# Redesigning a minibinder against a ribonuclease P protein, substitution by substitution

The target is the protein component of ribonuclease P from Burkholderiaceae, the protein partner of an RNA enzyme that trims precursor tRNAs. Every structure here is modelled, and every effect on binding is a computed estimate of the interface, not a laboratory result.

Target sequence: MGPHAYPKAARLTKTDEFSSVFALRPVRRSRHFVLYVRANGHPQARLGVVIGKKFAKRAVERNLIKRQCRELFRLRQPSLGGRDVLIRLHAKFPRQDVPTVAAFKRICREELSHLFEIATRPLPAPPAPSAPAPTVSAPAAAGGTP

Starting design, an 87-residue minibinder: DEEDLDLVEEAANIVLGDDFEFIENEGDDNFDAVIRDEDGTYTILLFHNDRQYLFRFSKDTIEITSNTDSLEVLEELLEALVELASQ

The predicted pose of the binder on its target:
């Protein structure tokens, strides 16, 4: 057993919440965000985000978006039961559109409020079945051999 | 050798370029890109070009699963990850 592995501390609330992300489908786009939804087979709704540095370089901006997603998700929790919800940031905020933090916050809140309302609507039919997702694997340990 | 978020990021930069993004799961206080199971296995998830990539790290094994059309991309990701982990 090599001591090379570093287990990272994980901050999980439950078991693997998004191991089946392959069933997530985009159901609506706003100017800056995409909403993905799927049925999850549990009574509890779950939330994920994709808020990357490419589209929001400042940590304060990314954290503001995440907090709004969390707040809106929790406000609608009773209506979202049984669903996984993913919010993805897909476009930059040009400086002229968001000259202040207040403008940024308002635009995000308006778009996200609409998307979370849509997330409560009946889900579209699942897509036709496709081939199982391909998997590749390798041993984790580095081993020298002669 | 690594079930490390940094290694996944570097491998993804090599193979996918710089426009991939991590999926983060809502937790108690914050969002986290690493999903950890009770048996010590953990998972990291990416988006790139409307494809999802699942990296699963267990005690002895690294696995990559994706809904991509390209096995070559998966093999390249795995090769890069294994090589980075061996440094």
């Amino acid at each position: 057993m090599g001591p090379h592995a570093y287990p990272k501390a994980a901050r999980l609330t439950k078991t693997d919440e998004f191991s089946s992300v392959f069933a997530l489908r985009p159901v609506r786009r706003s100017r800056h965000f995409v909403l993905y939804v799927r049925a999850n087979g549990h009574p509890q709704a779950r939330l994920g985000v994709v808020i990357g540095k490419k589209f929001a370089k400042r940590a304060v901006e990314r954290n503001l978006i995440k907090r709004q997603c969390r707040e809106l998700f929790r406000l609608r929790q009773p209506s979202l039961g049984g669903r996984d919800v993913l919010i993805r940031l897909h476009a930059k905020f040009p400086r002229q559109d968001v000259p202040t933090v207040a403008a940024f916050k308002r635009i995000c809140r308006e778009e996200l409020s609409h998307l979370f309302e849509i997330a409560t609507r009946p889900l579209p039919a699942p897509p036709a079945p496709s081939a199982p997702a391909p998997t590749v694997s390798a041993p984790a340990a580095a081993g020298g051999t002669p | 050798d690594e079930e490390d978020l940094d290694l996944v990021e570097e491998a993804a930069n090599i193979v996918l370029g710089d426009d991939f993004e991590f999926i983060e799961n809502e937790g108690d206080d914050n969002f986290d890109a690493v999903i950890r199971d009770e048996d010590g296995t953990y998972t990291i998830l990416l988006f790139h070009n409307d494809r999802q990539y699942l990296f699963r790290f267990s005690k002895d094994t690294i696995e990559i699963t994706s809904n991509t059309d390209s096995l070559e991309v998966l093999e390249e990701l795995l090769e890069a990850l294994v090589e980075l982990a061996s440094q």

In the modelled complex, the binder's strand 1 runs beside target L47 and V49, with binder E24 and E26 forming salt bridges to target K66, R70 and R74. Nearby, binder I23, F31 and F47 cover nonpolar target surface, and D50 pairs with target R88. Binder strand 5 pairs through its backbone with target P134, V136 and A138, while L71, L74 and L78 on helix 2 pack over the same stretch. Each design below is compared with the reference, the best design so far.

## E3D, D32S and N67S

Three substitutions come together. Binder E3, on helix 1, and D32, in a loop, have no steady contact with the target. N67, in the loop after strand 5, packs against target F22.

Carrying E3D, D32S and N67S, the binder is predicted to attach to the target far less firmly. The reference stays as it is. The model offers no pose worth trusting, so there are no new contacts to read. Serine is smaller than asparagine and may cover F22 less well, but that alone hardly explains so large a drop.

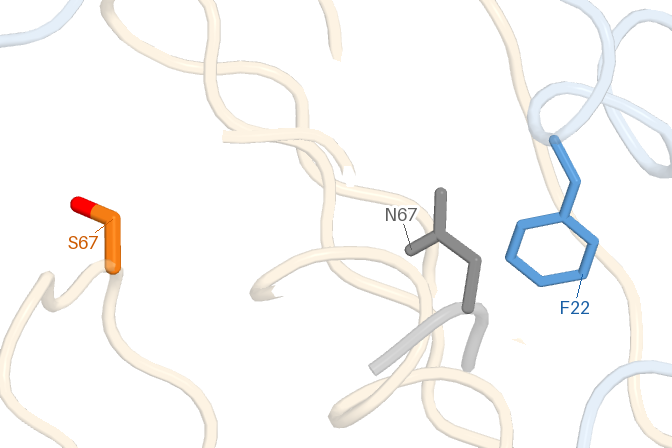
Close-up of N67S laid onto the earlier design's pose, with target F22; the old side chain is gray, the new one orange and the target blue. Here and below, any dashes link polar atoms that lie close in one sampled model; a bond that most other predictions lack is treated as absent in the text.

## I23A and F31W

Both residues sit in loops flanking strand 1. Binder I23 packs on target V50, and F31 packs on target L47, V49, K66 and R70.

The I23A/F31W variant's predicted grip on the target is tighter than before, and both substitutions enter the reference. A23 only grazes V49, V50 and L86. W31 still covers L47, V49 and K66, though no longer R70. Elsewhere, binder N49 gains a hydrogen bond to target K54, and the Q52 side chain gains one to the backbone of L24, while N67 leaves F22. Tryptophan's broad aromatic surface plausibly suits this patch, but the two changes are not separated.

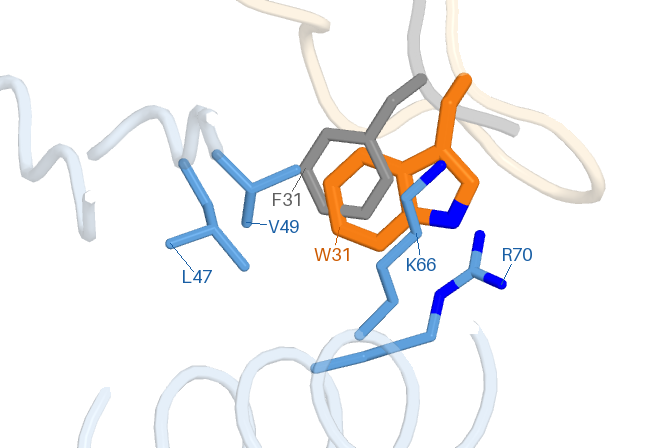
Close-up of F31W with target L47, V49, K66 and R70.

## L45K, T61E and S66A

Binder L45, on strand 3, lightly touches target L24 and L86. T61, on strand 5, brushes A138, P139 and A140. S66, at the end of that strand, pairs backbone to backbone with P134.

This variant, set against the reference, is predicted to be a far weaker binder of the target, and the reference is unchanged. No reliable pose emerges. Two of the substitutions place a charge beside nonpolar target residues, a likely but unproven cause.

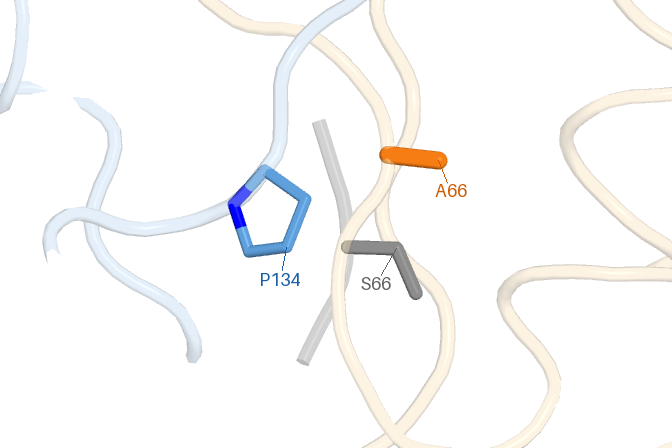
Close-up of S66A laid onto the earlier design's pose, with target P134.

## D60E, S66A and N67S

Binder D60, in the loop before strand 5, pairs through its backbone with target A140. S66 does the same with P134, and N67 has no steady contact in the current reference.

The variant is annotated as strongly affinity-lowering by the model, so the reference stands. The binder shifts on the target: E60 now brushes K8 and A9, A66 brushes T13 and T15, and S67 packs on F18. New contacts form with Y6 and R11, but E26 loses its salt bridge to R74, and W31 no longer packs on V49 or K66. Those losses fit the weaker prediction, though which substitution moves the binder is unclear.

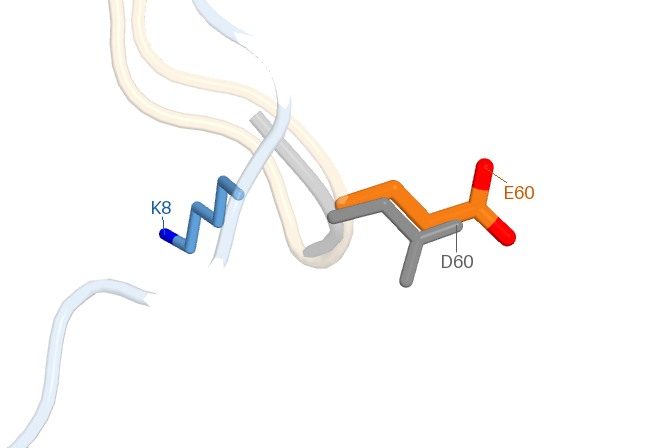
Close-up of D60E with target K8, the old binder laid onto the new pose.

## L45K and D60E

Here L45, lightly touching target L24 and L86, and D60, backbone-paired with target A140, change together.

What is modelled is L45K with D60E, and the pair appears to impair predicted binding severely. The reference is kept. Again the complex cannot be placed with confidence. Glutamate keeps aspartate's charge and adds length, whereas lysine brings a new charge to a nonpolar spot; the latter may matter more, but the pair cannot settle it.

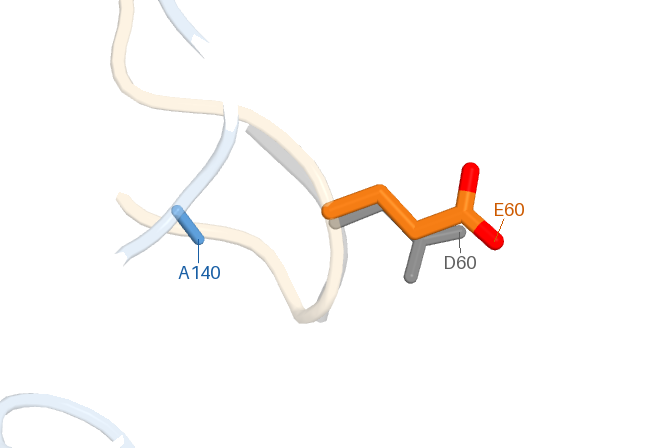
Close-up of D60E laid onto the earlier design's pose, with target A140.

## E3D and Q52E

Binder E3 remains clear of the target. Q52, on strand 4, uses its side chain to hydrogen-bond to the backbone of target L24.

Carrying E3D and Q52E, the binder is predicted to attach less firmly, and the reference holds. D3 still touches nothing. E52 merely skims V21, F22, L24 and Y36, without the hydrogen bond. The E21 side chain gains a bond to the backbone of K54 but stops packing on V50, and W31 picks up R70. Replacing a neutral amide with a negative charge probably costs the contact at L24.

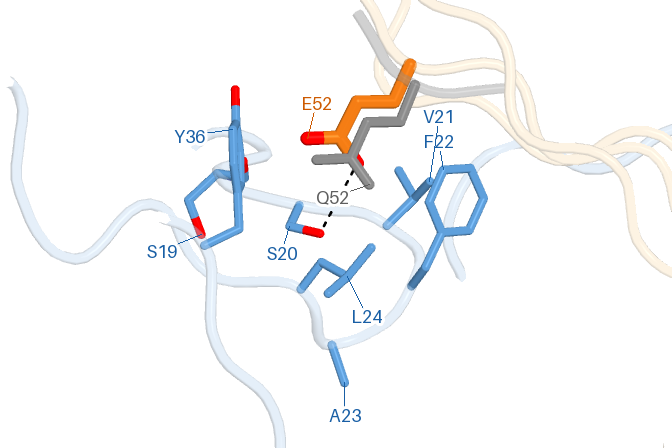
Close-up of Q52E with target S19, S20, V21, F22, A23, L24 and Y36.

## I64D and A85L

Binder I64, in the middle of strand 5, pairs with the backbone of target V136 and packs on its side chain. A85, near the end of helix 2, has no steady contact.

The I64D/A85L variant's predicted grip on the target is far looser than before, leaving the reference in place. The model finds no dependable arrangement. A charged aspartate is a poor replacement for isoleucine against valine, which is the likeliest reason.

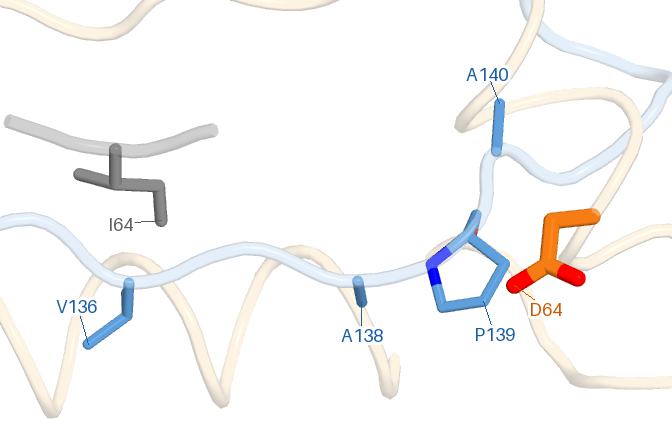
Close-up of I64D laid onto the earlier design's pose, with target V136, A138, P139 and A140.

## E21I, W31H and D60G

Binder E21, in the loop before strand 1, packs on target V50 and G52 and hydrogen-bonds through its side chain to the backbone of G52. W31 covers L47, V49 and K66, and D60 pairs with A140.

Set against the reference, this variant is predicted to be a much weaker binder of the target, and it is not carried forward. Its pose is too uncertain to interpret. Histidine is smaller and more polar than tryptophan, so poorer cover over L47 and V49 is one possible cause among three changes.

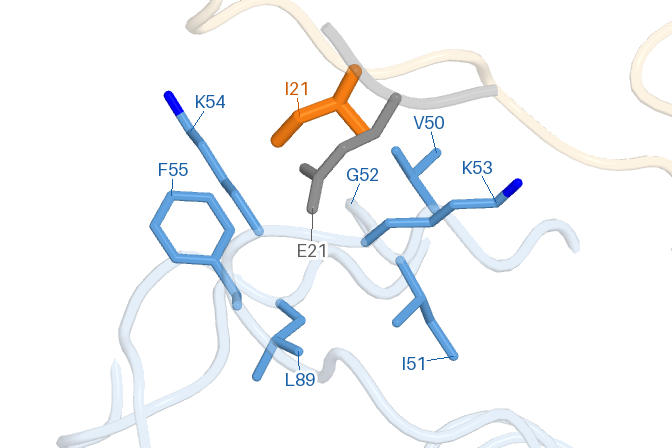
Close-up of E21I with target V50, I51, G52, K53, K54, F55 and L89.

## A23M and D50Y

Binder A23 grazes target V49, V50 and L86. D50, in the loop between strands 3 and 4, forms salt bridges with R29 and R88.

The variant is annotated as strongly affinity-lowering in this prediction, and the reference remains. M23 does pack on G48, V50 and L86, but Y50 has no steady contact. T65 gains packing on A133, while N49 loses its bond to K54 and L71 its packing on P134. The added nonpolar contact seemingly fails to repay the lost charge pairing.

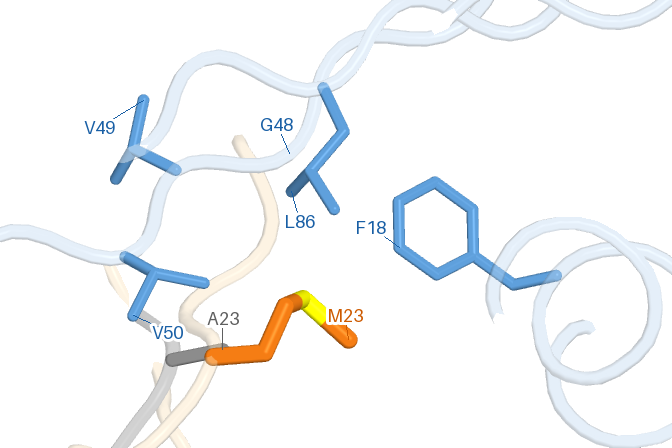
Close-up of A23M with target F18, G48, V49, V50 and L86.

## N49S and I62E

Binder N49, in the same loop as D50, hydrogen-bonds to target K54. I62, on strand 5, pairs with the backbone of A138 and packs on A140.

What is modelled is N49S with I62E, and it appears to impair predicted binding greatly. The reference does not change. No trustworthy complex results. Glutamate puts charge where isoleucine met a nonpolar alanine, a plausible problem, though N49S may contribute.

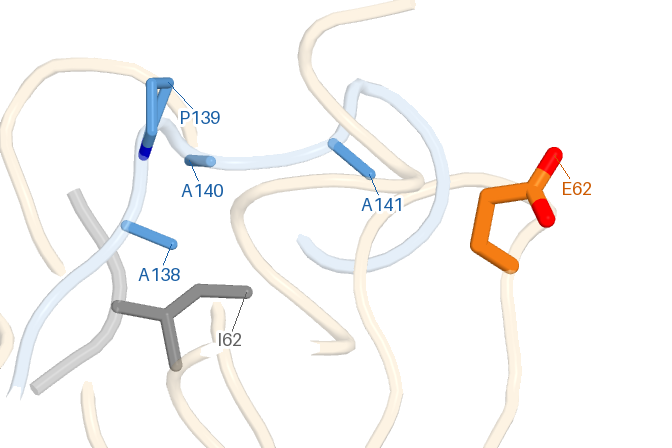
Close-up of I62E laid onto the earlier design's pose, with target A138, P139, A140 and A141.

## E21A, S66A and L71M

Binder E21 packs on target V50 and G52 and bonds to the backbone of G52. S66 pairs through its backbone with P134, on which L71, from helix 2, also packs.

Carrying E21A, S66A and L71M, the binder is predicted to attach to the target more firmly, and all three join the reference. A21 only grazes V50, I51 and G52. A66 keeps the backbone pairing and M71 the packing on P134. N49 trades its bond to K54 for a backbone hydrogen bond to R88, and T65 adds packing on A133. These contacts do not clearly explain the gain, nor show which substitution brings it.

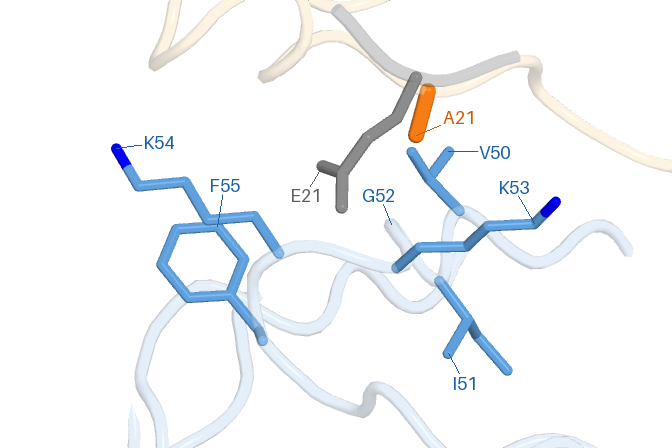
Close-up of E21A with target V50, I51, G52, K53, K54 and F55.

## A21V, D28I and D50A

Binder A21 grazes target V50, I51 and G52. D28, in the loop after strand 1, brushes R70, and D50 holds R29 and R88.

The variant's predicted grip on the target is far looser than before, so the reference is retained. V21 packs on V50 and G52, but I28 has no steady contact, A50 only brushes R88, and G27 loses its backbone hydrogen bond to R70. Removing two negative charges near arginines is the probable cost.

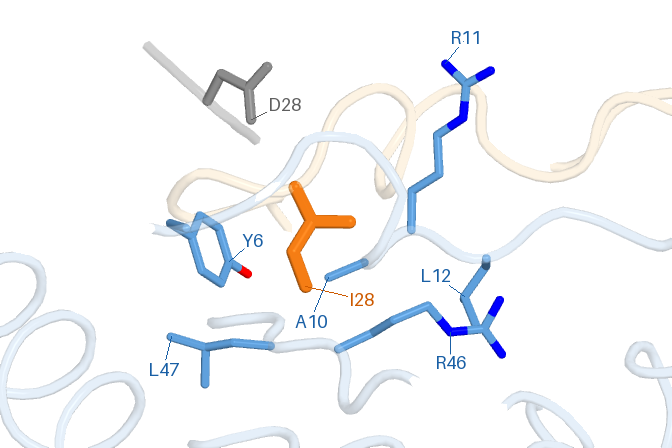
Close-up of D28I with target Y6, A10, R11, L12, R46 and L47, the old binder laid onto the new pose.

## D29H, R36Y and I64M

Binder D29 brushes target R70, R36 on strand 2 touches nothing steadily, and I64 pairs with and packs on V136.

Set against the reference, this variant is predicted to be a far weaker binder of the target, and none of it is kept. The binder adopts a different pose: M64 pairs with the backbone of R11 and T13 and packs on L12, Y36 brushes R46, and H29 has no steady contact. The contacts do not reveal which change drives the move.

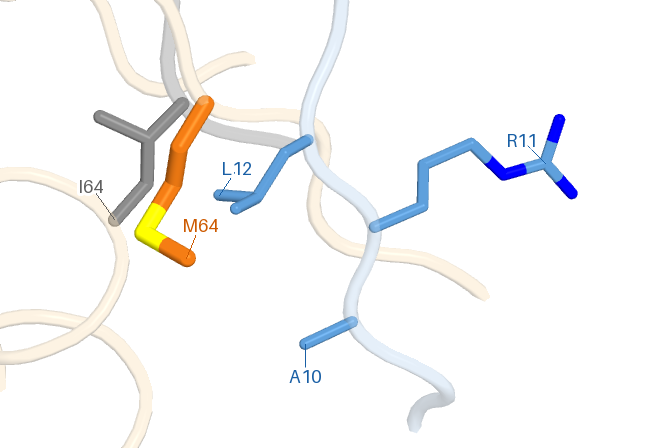
Close-up of I64M with target A10, R11 and L12, the old binder laid onto the new pose.

## T41D and T65F

Binder T41, on strand 3, is clear of the target. T65, on strand 5, packs on F22 and A133 and hydrogen-bonds to T135.

The variant is annotated as strongly affinity-lowering by the model, and the reference stays. In a different pose, F65 packs on T13, F18 and V21, while D41 still touches nothing. Phenylalanine is bulkier than threonine and its side chain cannot hydrogen-bond, so it may not fit the original site.

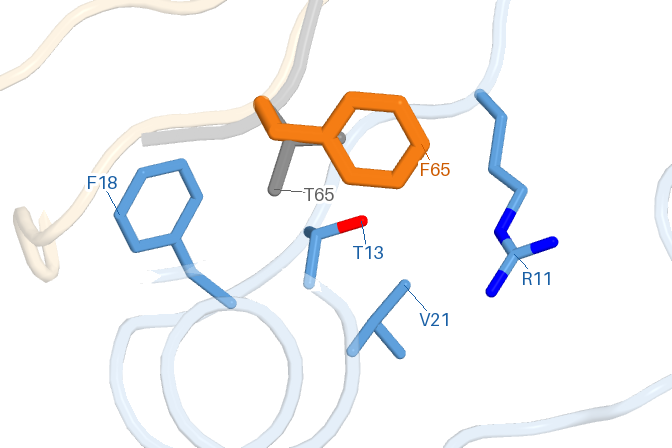
Close-up of T65F with target R11, T13, F18 and V21, the old binder laid onto the new pose.

## D29Y and Q52I

Binder D29 brushes target R70. Q52 packs on F22, A23 and L24 and bonds to the backbone of L24.

What is modelled is D29Y with Q52I, and it appears to impair predicted binding severely; the reference is unaltered. The pose shifts. Y29 packs on Q44, and I52 keeps F22 and L24 but has no hydrogen bond. D19 reaches F55 and W31 reaches R38, yet W31 leaves L47, E26 loses R74 and G27 loses R70. Isoleucine can supply packing but not glutamine's polar contact, which may be part of the cost.

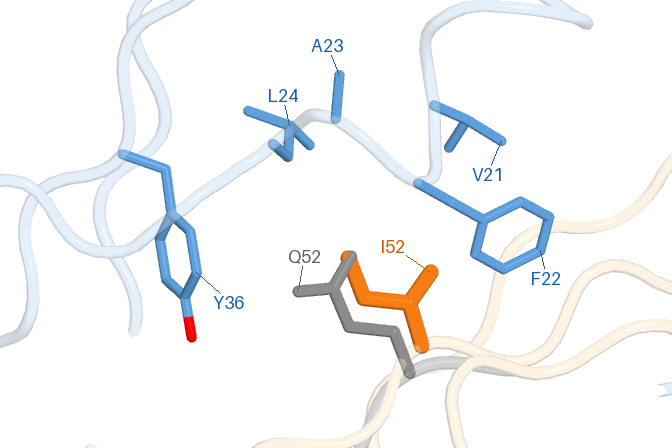
Close-up of Q52I with target V21, F22, A23, L24 and Y36.

## E24K and E38D

Binder E24, on strand 1, pairs with the backbone of target V49 and forms a salt bridge with K66. E38, in a loop, has no steady contact.

Carrying E24K and E38D, the binder is predicted to attach to the target far less firmly, and the reference stands. K24 keeps the backbone pairing but not the salt bridge. E26 packs on V49 and K66 but loses R74, G27 loses R70, and W31 leaves L47. Two positive charges, binder K24 and target K66, probably repel each other.

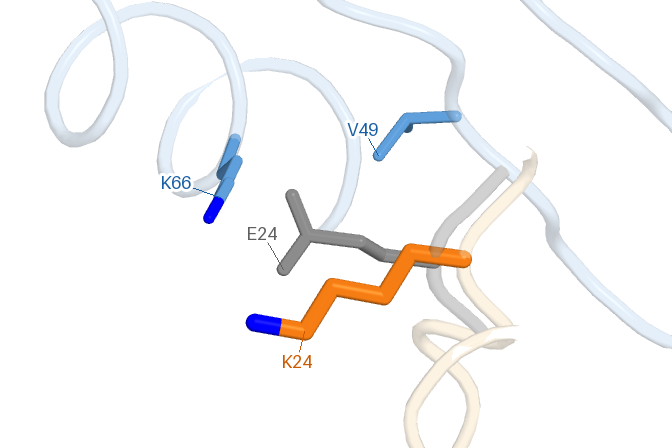
Close-up of E24K with target V49 and K66.

## The best design

The best design overall is the starting one plus I23A, F31W, E21A, S66A and L71M. It is predicted to bind far more strongly than the start, through a confidently modelled interface.

Final design: DEEDLDLVEEAANIVLGDDFAFAENEGDDNWDAVIRDEDGTYTILLFHNDRQYLFRFSKDTIEITANTDSMEVLEELLEALVELASQ

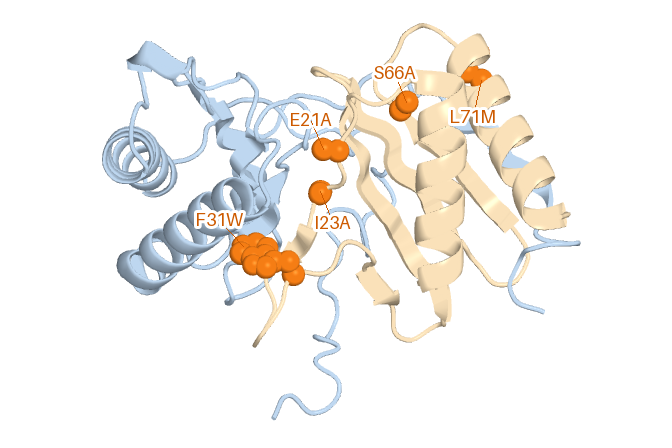
The whole final complex, target pale blue and binder pale orange, with the side chains that differ from the start as orange spheres.

## What this target wants from a binder

The predictions favor negative charge facing the target's basic residues: E24 toward K66, E26 toward R70 and R74, and D50 toward R29 and R88. Both replacements of D50 and the one reversal at E24 score far worse, always alongside other changes.

Position 31 favors a large aromatic over L47, V49 and K66. Position 52 favors a neutral polar side chain that can bond to the backbone of L24, since both an acid and an aliphatic residue fare worse there. At positions 21 and 23, the improved designs carry small alanines, and larger nonpolar side chains appear only in designs that fare far worse.

Along strand 5, the predictions favor isoleucine at 62 and 64 and threonine at 65, with backbone pairing to P134, V136 and A138 intact. Alanine is tolerated at 66, and helix 2 needs nonpolar side chains over P134 and V136. What to avoid is charge against the nonpolar strand, loss of acids near the arginines, and changes at D60, where every variant tried fares far worse. Because substitutions came in groups, these remain leanings, not proven rules.